Substitutions in a nanobody against creatinine amidohydrolase

The target is creatinine amidohydrolase, or possibly one domain of it: MAAAPASSSVMLEELTSTELRSRIDHGATTVLVPIGGVEQSGPYIALGKHNVRAGLLARQIAQKLGNAIVAPVVSYVPEGAIAPPAGHMRFAGTISIPPAAFEAVLEGAAASLRQHGFRDIIFLGDHGGYQKNEQNVASKLNRAWGKAATAKDARAYALLDYYDITQTTYIAELQKRGHSSAEIGLHAGLADAALMLATDPSLVRSEAMAHGPKPGVADGVRGDATRATAELGQIGIKLQVDTSVAAIKQLLQRTK

Our starting binder is a 121-residue nanobody: QVQLVESGGGLVQAGGSLRLSCAASGFTDDIKMMAWYRQAPGKEREWVAAIFMLSSKTRYADSVKGRFTISRDNAKNTVYLQMNSLKPEDTAVYYCNVRAQGENGWDSEYWGQGTQVTVSA

Computed backbone of the complex, before any changes:
């Protein structure tokens, strides 16, 4: 009987323990820790938007880097006060956890990965609400690891460029194509819907959106997703992937 | 009450410089990003430059890279736009934009009233 081929996947969950050991021993010492969340995005976009996006984009980034592995998506994140509910928590399906619990999850995940031989641990957060928490964890870990003789060559990073590019250059690209700031929106508008269509169109209720009522702030939406297309979303995915790859390569060069 | 006060606009010849400022006051929430937009007559408002409070990183639209610089004074919640090598195409009303962590975790967006920049040939 033929031996099963070794997996070529970049996704940690798709590897066996011995396959991962071999990848690390042969230079795959960078690990991406994608971070998503479960967050309301109005009546036409699924709750798992950030989880699905973070997983897909981290896979593409790791594939382009060539020596990186992708950890499981961190899906439980801070989303505001639970009781009384604040912000997105006022809408069914949003899951929020205390920031300290979230930071503890990131710390434990990073420490575990470092223990197995990963040397560069990179947080990739798809939502603006926890970017500071990523940075706090990376700083805390780096202080601790710098003191320990056995951890002297490992570092953690918060790759803020991954999120920030969607708030700047991506906006400009949509505006060049005739989409107003009001349409693009702050939440569940054109930009969010387009990115999700390019990632997994089954998670956008396109028929209901085309024929249903236009949601507003009372529905948890700020923007107008009606003209969203997967083609517009691919622009954003490419920007996020290319910007993140370039930023990671630069970080890794500086640490050599 | 939230206020954004722009200043520094005016008339300048091509090749000249101007410095815009935007003072943000009245915010009870954390400011996440401060940005400049501009709107030329008959066109949609377009993004020009942004600075992120957490990282202090800056980003620029392609049309202004190398000529414009965004910066801030952390103590005053004030952002500046240094505009060098101005071209007639830079003629527009320039708007300060602030995004903050709004009430109960919602992002909020605030706009100034705008300041006119006119670049003559």
């Amino acid at each position: 009987m033929a031996a099963a081929p070794a997996s070529s996947s970049v996704m940690l969950e798709e590897l066996t323990s011995t396959e991962l050991r071999s990848r690390i021993d042969h230079g795959a010492t960078t690990v991406l820790v994608p971070i998503g969340g479960v967050e309301q995005s109005g009546p036409y976009i699924a709750l798992g938007k950030h989880n699905v996006r973070a997983g897909l984009l981290a896979r593409q980034i790791a594939q382009k880097l060539g020596n990186a592995i992708v950890a499981p998506v961190v899906s439980y994140v801070p989303e505001g006060a639970i009781a009384p509910p604040a912000g997105h928590m006022r809408f069914a399906g949003t899951i929020s956890i205390p920031p300290a619990a979230f930071e503890a999850v990131l710390e434990g995940a990073a420490a575990s990965l470092r223990q197995h031989g990963f040397r560069d641990i990179i947080f990739l957060g798809d939502h603006g609400g926890y970017q500071k928490n990523e940075q706090n964890v990376a700083s805390k870990l780096n202080r601790a690891w710098g003191k320990a003789a056995t951890a002297k060559d490992a570092r953690a990073y918060a790759l803020l460029d991954y999120y920030d590019i969607t708030q700047t250059t991506y906006i400009a690209e949509l505006q060049k194509r005739g989409h107003s700031s009001a349409e693009i929106g702050l939440h569940a508008g054109l930009a969010d819907a387009a990115l999700m269509l390019a990632t997994d169109p089954s998670l956008v209720r396109s028929e209901a959106m085309a024929h249903g009522p236009k949601p507003g702030v009372a529905d948890g939406v700020r923007g107008d997703a009606t003209r969203a297309t997967a083609e517009l979303g691919q622009i954003g995915i490419k920007l996020q992937v290319d910007t993140s790859v370039a930023a990671i390569k630069q970080l890794l060069q500086r640490t050599k | 009450q939230v206020q954004l006060v722009e200043s520094g606009g005016g008339l300048v010849q091509a090749g000249g410089s101007l410095r815009l400022s935007c003072a943000a006051s009245g915010f009870t929430d954390d400011i996440k990003m401060m940005a400049w937009y501009r709107q030329a007559p008959g066109k949609e408002r377009e993004w020009v430059a942004a600075i992120f409070m957490l990282s202090s990183k800056t980003r620029y639209a392609d049309s202004v890279k190398g000529r414009f610089t965004i910066s801030r004074d952390n103590a005053k919640n004030t952002v500046y736009l240094q505009m060098n090598s101005l071209k007639p195409e830079d003629t527009a009303v320039y708007y300060c934009n602030v995004r903050a962590q709004g009430e109960n975790g919602w992002d909020s967006e605030y706009w100034g009233q705008g300041t006119q920049v006119t670049v003559s040939a």

Residues are numbered sequentially along each chain, without an antibody numbering scheme. Every structure here is a computed model, and every effect on binding is judged from those models rather than measured.

The site has a helical side and a loop side. The nanobody's CDR2 and framework W47 lie along the target's helical stretch from L160 to K176, with CDR2 also reaching Q131, K132 and Q135. CDR3 extends toward the target's A86 to H88, L186 and R222.

Each mutant is built on the best design so far, the incumbent, and compared with it. Substituted residues are always the binder's, and the partners they touch are the target's.

Mutant 1. We begin with F52->T and L54->N in CDR2, plus D107->Y in CDR3. F52 rests on D164 and T168, L54 on Q131, K132, Q135 and L160, and the backbone of D107 hydrogen-bonds to R222. Due to these substitutions, the predicted interaction is undermined. Y107 meets Y163 and Q167 and hydrogen-bonds to D164, but T52 only grazes the helix, N54 has no lasting partner, and the binder's K57 loses its salt bridge to D161. Reduced hydrophobic contact in CDR2 is a plausible cause, though no substitution is isolated.

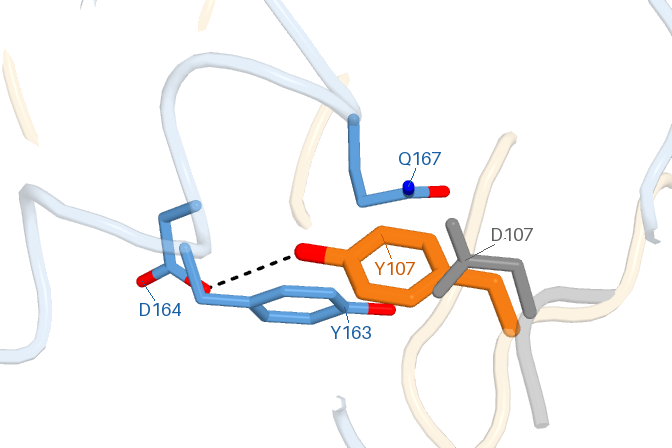
D107->Y near target Y163, D164 and Q167, with the old binder laid onto the new pose; the old side chain is gray, the new one orange and the target blue. Throughout, dashed lines are the polar contacts of just the one model drawn; the description keeps to bonds found in a majority of the models.

Mutant 2. A50->K replaces a CDR2 alanine that just brushes T168. With this applied, binding is presumably reduced. The lysine lies against T168 and hydrogen-bonds to the backbone of Q167, while the binder's R59 loses touch with I165. A long, charged side chain may crowd this spot.

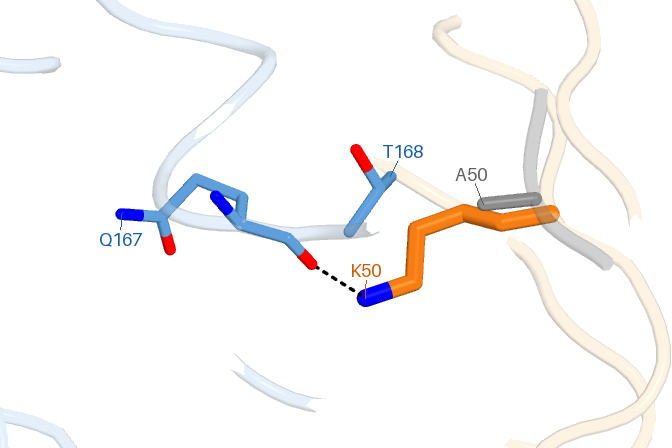
A50->K with target Q167 and T168.

Mutant 3. Next is D107->E, at the residue whose backbone bonds to R222. Here predicted binding improves, and this mutant becomes the incumbent. Glutamate keeps the same bond and the same charge with a longer reach, so the contacts do not explain the gain.

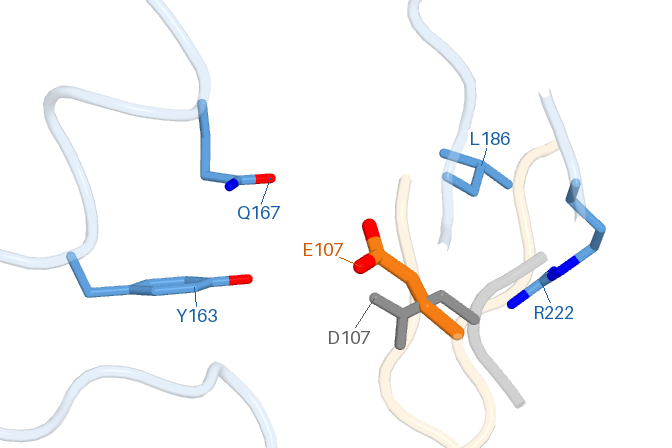
D107->E with target Y163, Q167, L186 and R222.

Mutant 4. R99->K changes a CDR3 arginine that hydrogen-bonds to Q167 and leans on L186. It probably makes no difference to binding, and the incumbent stays. Lysine keeps the bond but gives up L186, suggesting that either basic residue will serve.

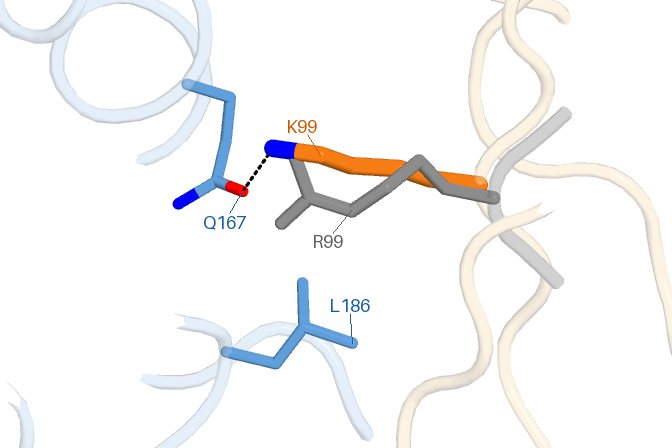
R99->K with target Q167 and L186.

Mutant 5. D30->E lengthens a CDR1 residue in marginal contact with K132. The modelled interaction is undisturbed, and we keep aspartate. Glutamate also only skims K132, so the extra reach seems to add little.

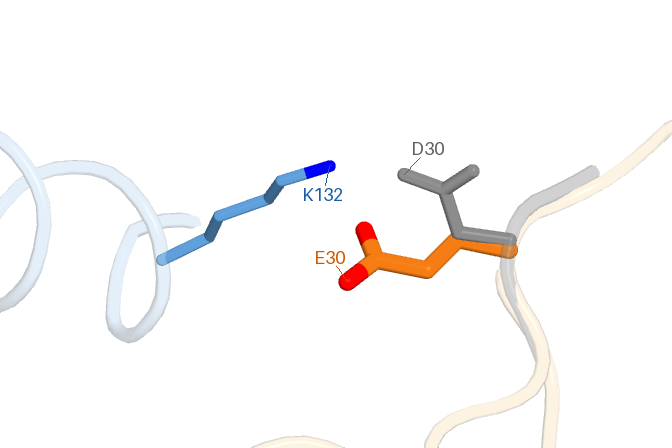
D30->E with target K132.

Mutant 6. D30->S removes the charge from that same residue near K132. With serine in place, binding is presumably maintained, and the incumbent stands. Serine makes no persistent contact, so this position appears to contribute little.

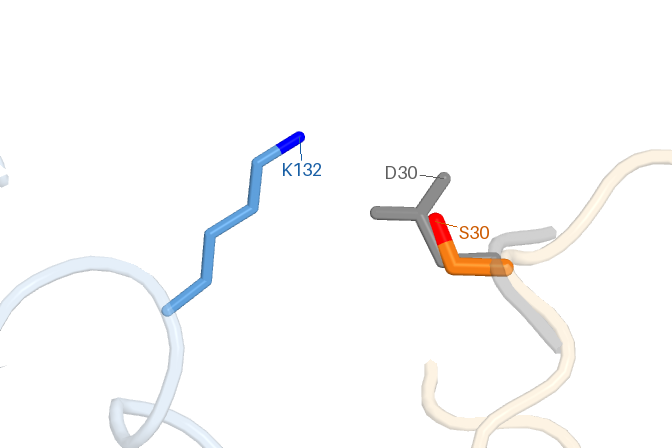
D30->S with target K132.

Mutant 7. Now we combine R99->K, Q101->L and N104->D in CDR3. R99 engages Q167 and L186, Q101 lies on G128 and G129, and N104 on A86 and G87. Predicted binding holds, and none is carried forward. K99 loosens its grip, L101 retains G129, and D104 keeps its partners while hydrogen-bonding to the backbone of G87. Small losses and gains may cancel.

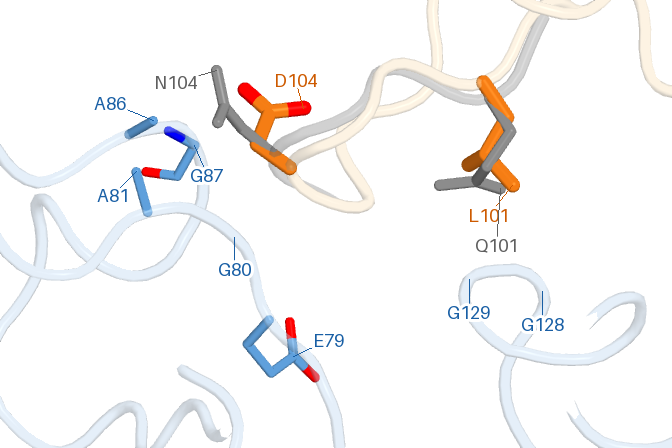
N104->D and Q101->L with target A86, G87, G128, G129 and nearby residues.

Mutant 8. This one carries S55->L and R59->N in CDR2, and W106->Q in CDR3. S55 grazes L160 and D164, R59 forms a salt bridge with D161 and lies across I165 and T168, and W106 covers G87, H88 and R222. The set probably impairs binding. L55 settles on L160 and N59 hydrogen-bonds to T168, but R59's salt bridge is gone and Q106 keeps only G87. Losing either the charge or the broad aromatic ring could be responsible.

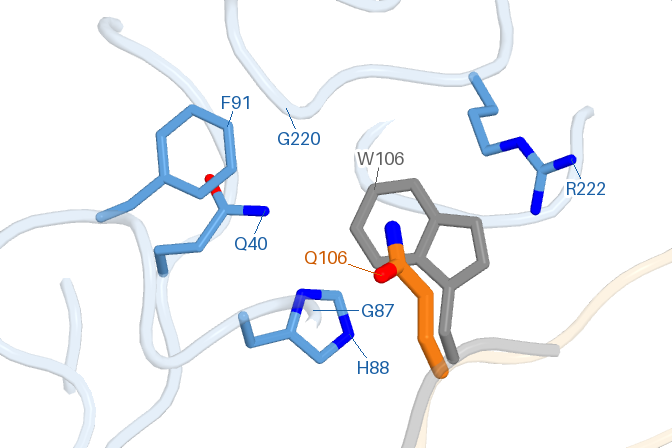
W106->Q with target G87, H88, F91, R222 and nearby residues.

Mutant 9. K57->Y replaces the CDR2 lysine that rests against D161 and forms a salt bridge with it. Due to this substitution, the computed interaction is weakened. Tyrosine still touches D161 but cannot pair with its charge, and the binder's R99 slips off L186. This acidic patch likely wants a positive partner.

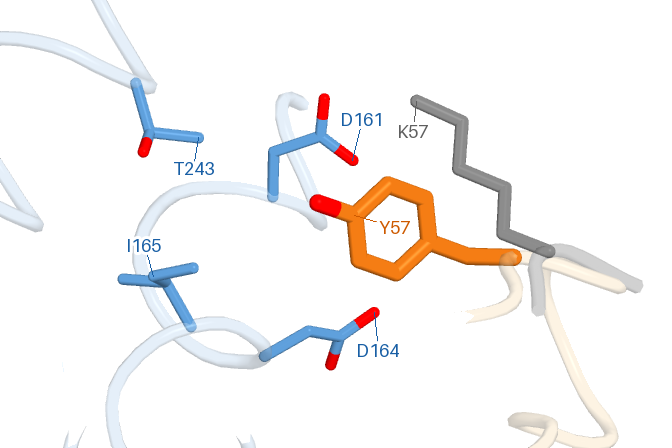
K57->Y with target D161, D164, I165 and T243.

Mutant 10. G105->R puts a side chain on a CDR3 glycine whose backbone hydrogen-bonds to H88. With it applied, binding is presumably enhanced, and we have a new incumbent. Arginine stretches along P78 and E79 and hydrogen-bonds to N133 and the backbone of G129. The gain may come from added contact, or from a loop that is less flexible without glycine.

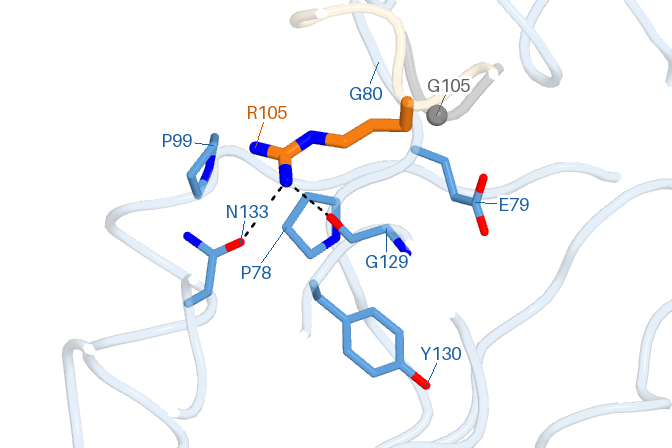
G105->R with target P78, E79, G129, N133 and nearby residues.

Mutant 11. R105->Y exchanges that arginine, with its bonds to G129 and N133, for an aromatic residue. In the model, binding holds, and arginine stays. Tyrosine lies over P78, E79, G80 and G129 without those bonds, so neither they nor the positive charge seem essential.

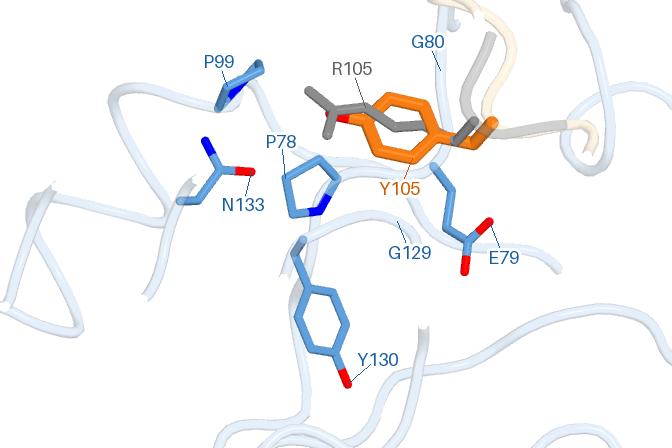
R105->Y with target P78, E79, G80, G129 and nearby residues.

Mutant 12. F52->W enlarges the CDR2 ring that sits on D164 and T168. This probably impairs binding. Tryptophan touches Y163, D164 and Q167 but leaves T168, and the binder's R105 loses its bond to N133. The larger ring may be too bulky to seat well on this helix.

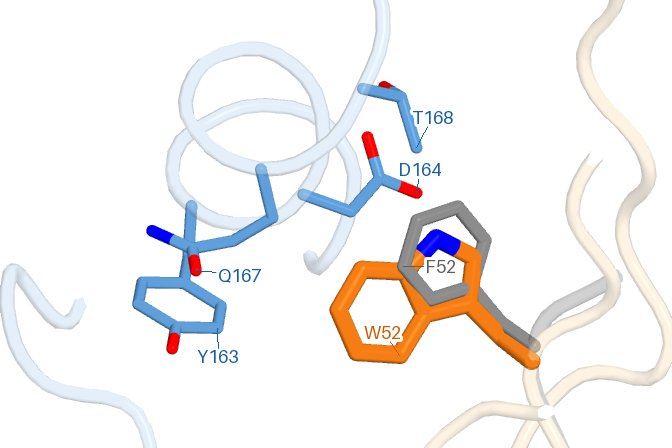
F52->W with target Y163, D164, Q167 and T168.

Mutant 13. Here we have F52->M, S55->D and Q101->L. F52 contacts D164 and T168, S55 is at the edge of L160 and D164, and Q101 skims G128 and G129. Due to the combination, the predicted interaction is reinforced, and all three pass into the incumbent. M52 rests on D164, D55 on L160 and L101 on G129. The binder also gains hydrogen bonds from L54's backbone to Q135 and from N104 to A81's backbone. A closer overall fit may outweigh placing D55 near the like charges of D161 and D164, but we cannot credit any single substitution.

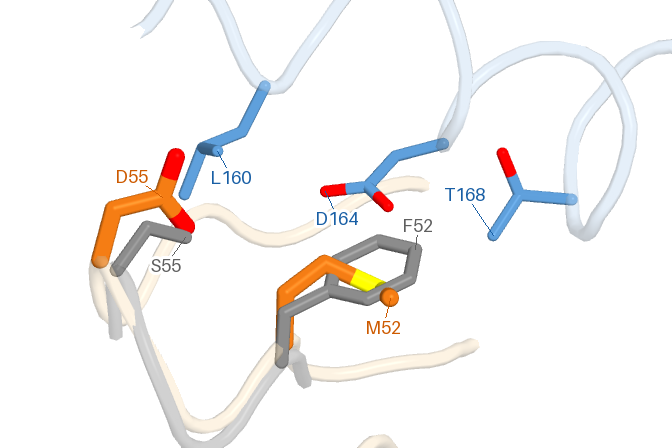
F52->M and S55->D with target L160, D164 and T168.

Mutant 14. R105->P replaces the arginine that reaches P78, E79, G129 and N133. With proline applied, binding is presumably maintained, and the incumbent is unchanged. Proline touches only H88, and the loop finds other partners: the binder's E103 meets A86 and G87, and its N104 bonds to R90. These contacts, or proline's rigidity, may make up for what is lost.

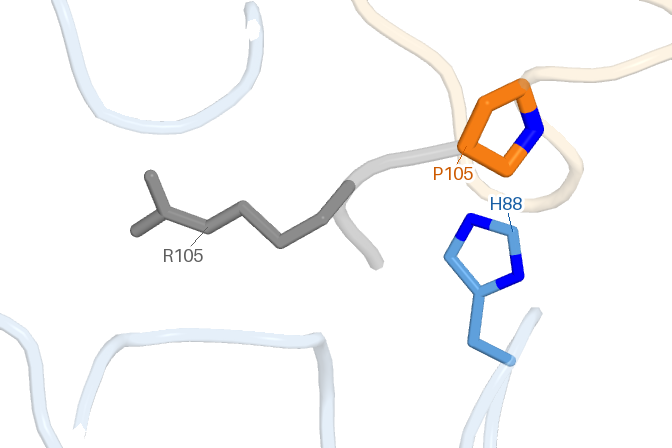
R105->P with target H88, the old binder laid onto the new pose.

Mutant 15. We combine L54->V, R59->T and R105->K. L54 engages Q131, K132, Q135 and L160, R59 pairs with D161 over I165 and T168, and R105 spans P78, E79, G129 and N133. Predicted binding worsens, so these are dropped. V54 keeps only K132 and L160, and T59 only T168, while K105 preserves most of arginine's contacts. Given the tolerance at 105, the CDR2 losses are the likelier cause, though neither is tested alone.

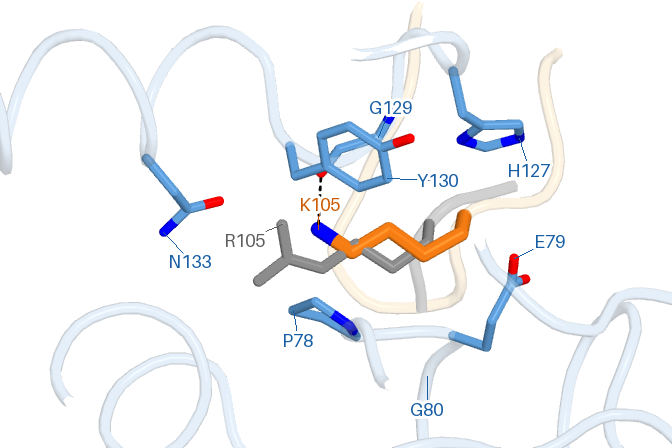
R105->K with target P78, E79, G129, N133 and nearby residues.

The best design overall is mutant 13, carrying F52->M, S55->D, Q101->L, G105->R and D107->E. Its interface is modelled with confidence, and it is predicted to bind far better than the start.

Its sequence is: QVQLVESGGGLVQAGGSLRLSCAASGFTDDIKMMAWYRQAPGKEREWVAAIMMLDSKTRYADSVKGRFTISRDNAKNTVYLQMNSLKPEDTAVYYCNVRALGENRWESEYWGQGTQVTVSA

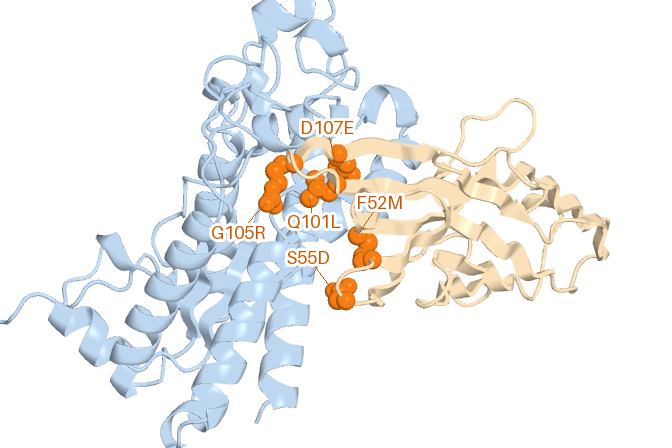
The final complex, with the target pale blue, the binder pale orange and the side chains that differ from the start as orange spheres.

So what does this target want? On the helical side, the predictions favor positive charge facing the target's D161, supplied by the binder's K57 and R59. They favor moderately sized hydrophobic residues nearby: methionine or phenylalanine at 52, and leucine at 54. Binder W47, never varied, covers target T168 and A172.

On the loop side, they favor glutamate over aspartate at binder position 107, and a replacement for glycine at 105, where arginine, tyrosine and proline fare alike. Binder W106 covers the target's G87, H88 and R222. Position 99 accepts either arginine or lysine, and position 30 is permissive.

The models argue against lysine at 50, tryptophan at 52 and tyrosine at 57. Shrinking L54, R59 or W106 also looks unfavorable, though that evidence comes only from combined substitutions.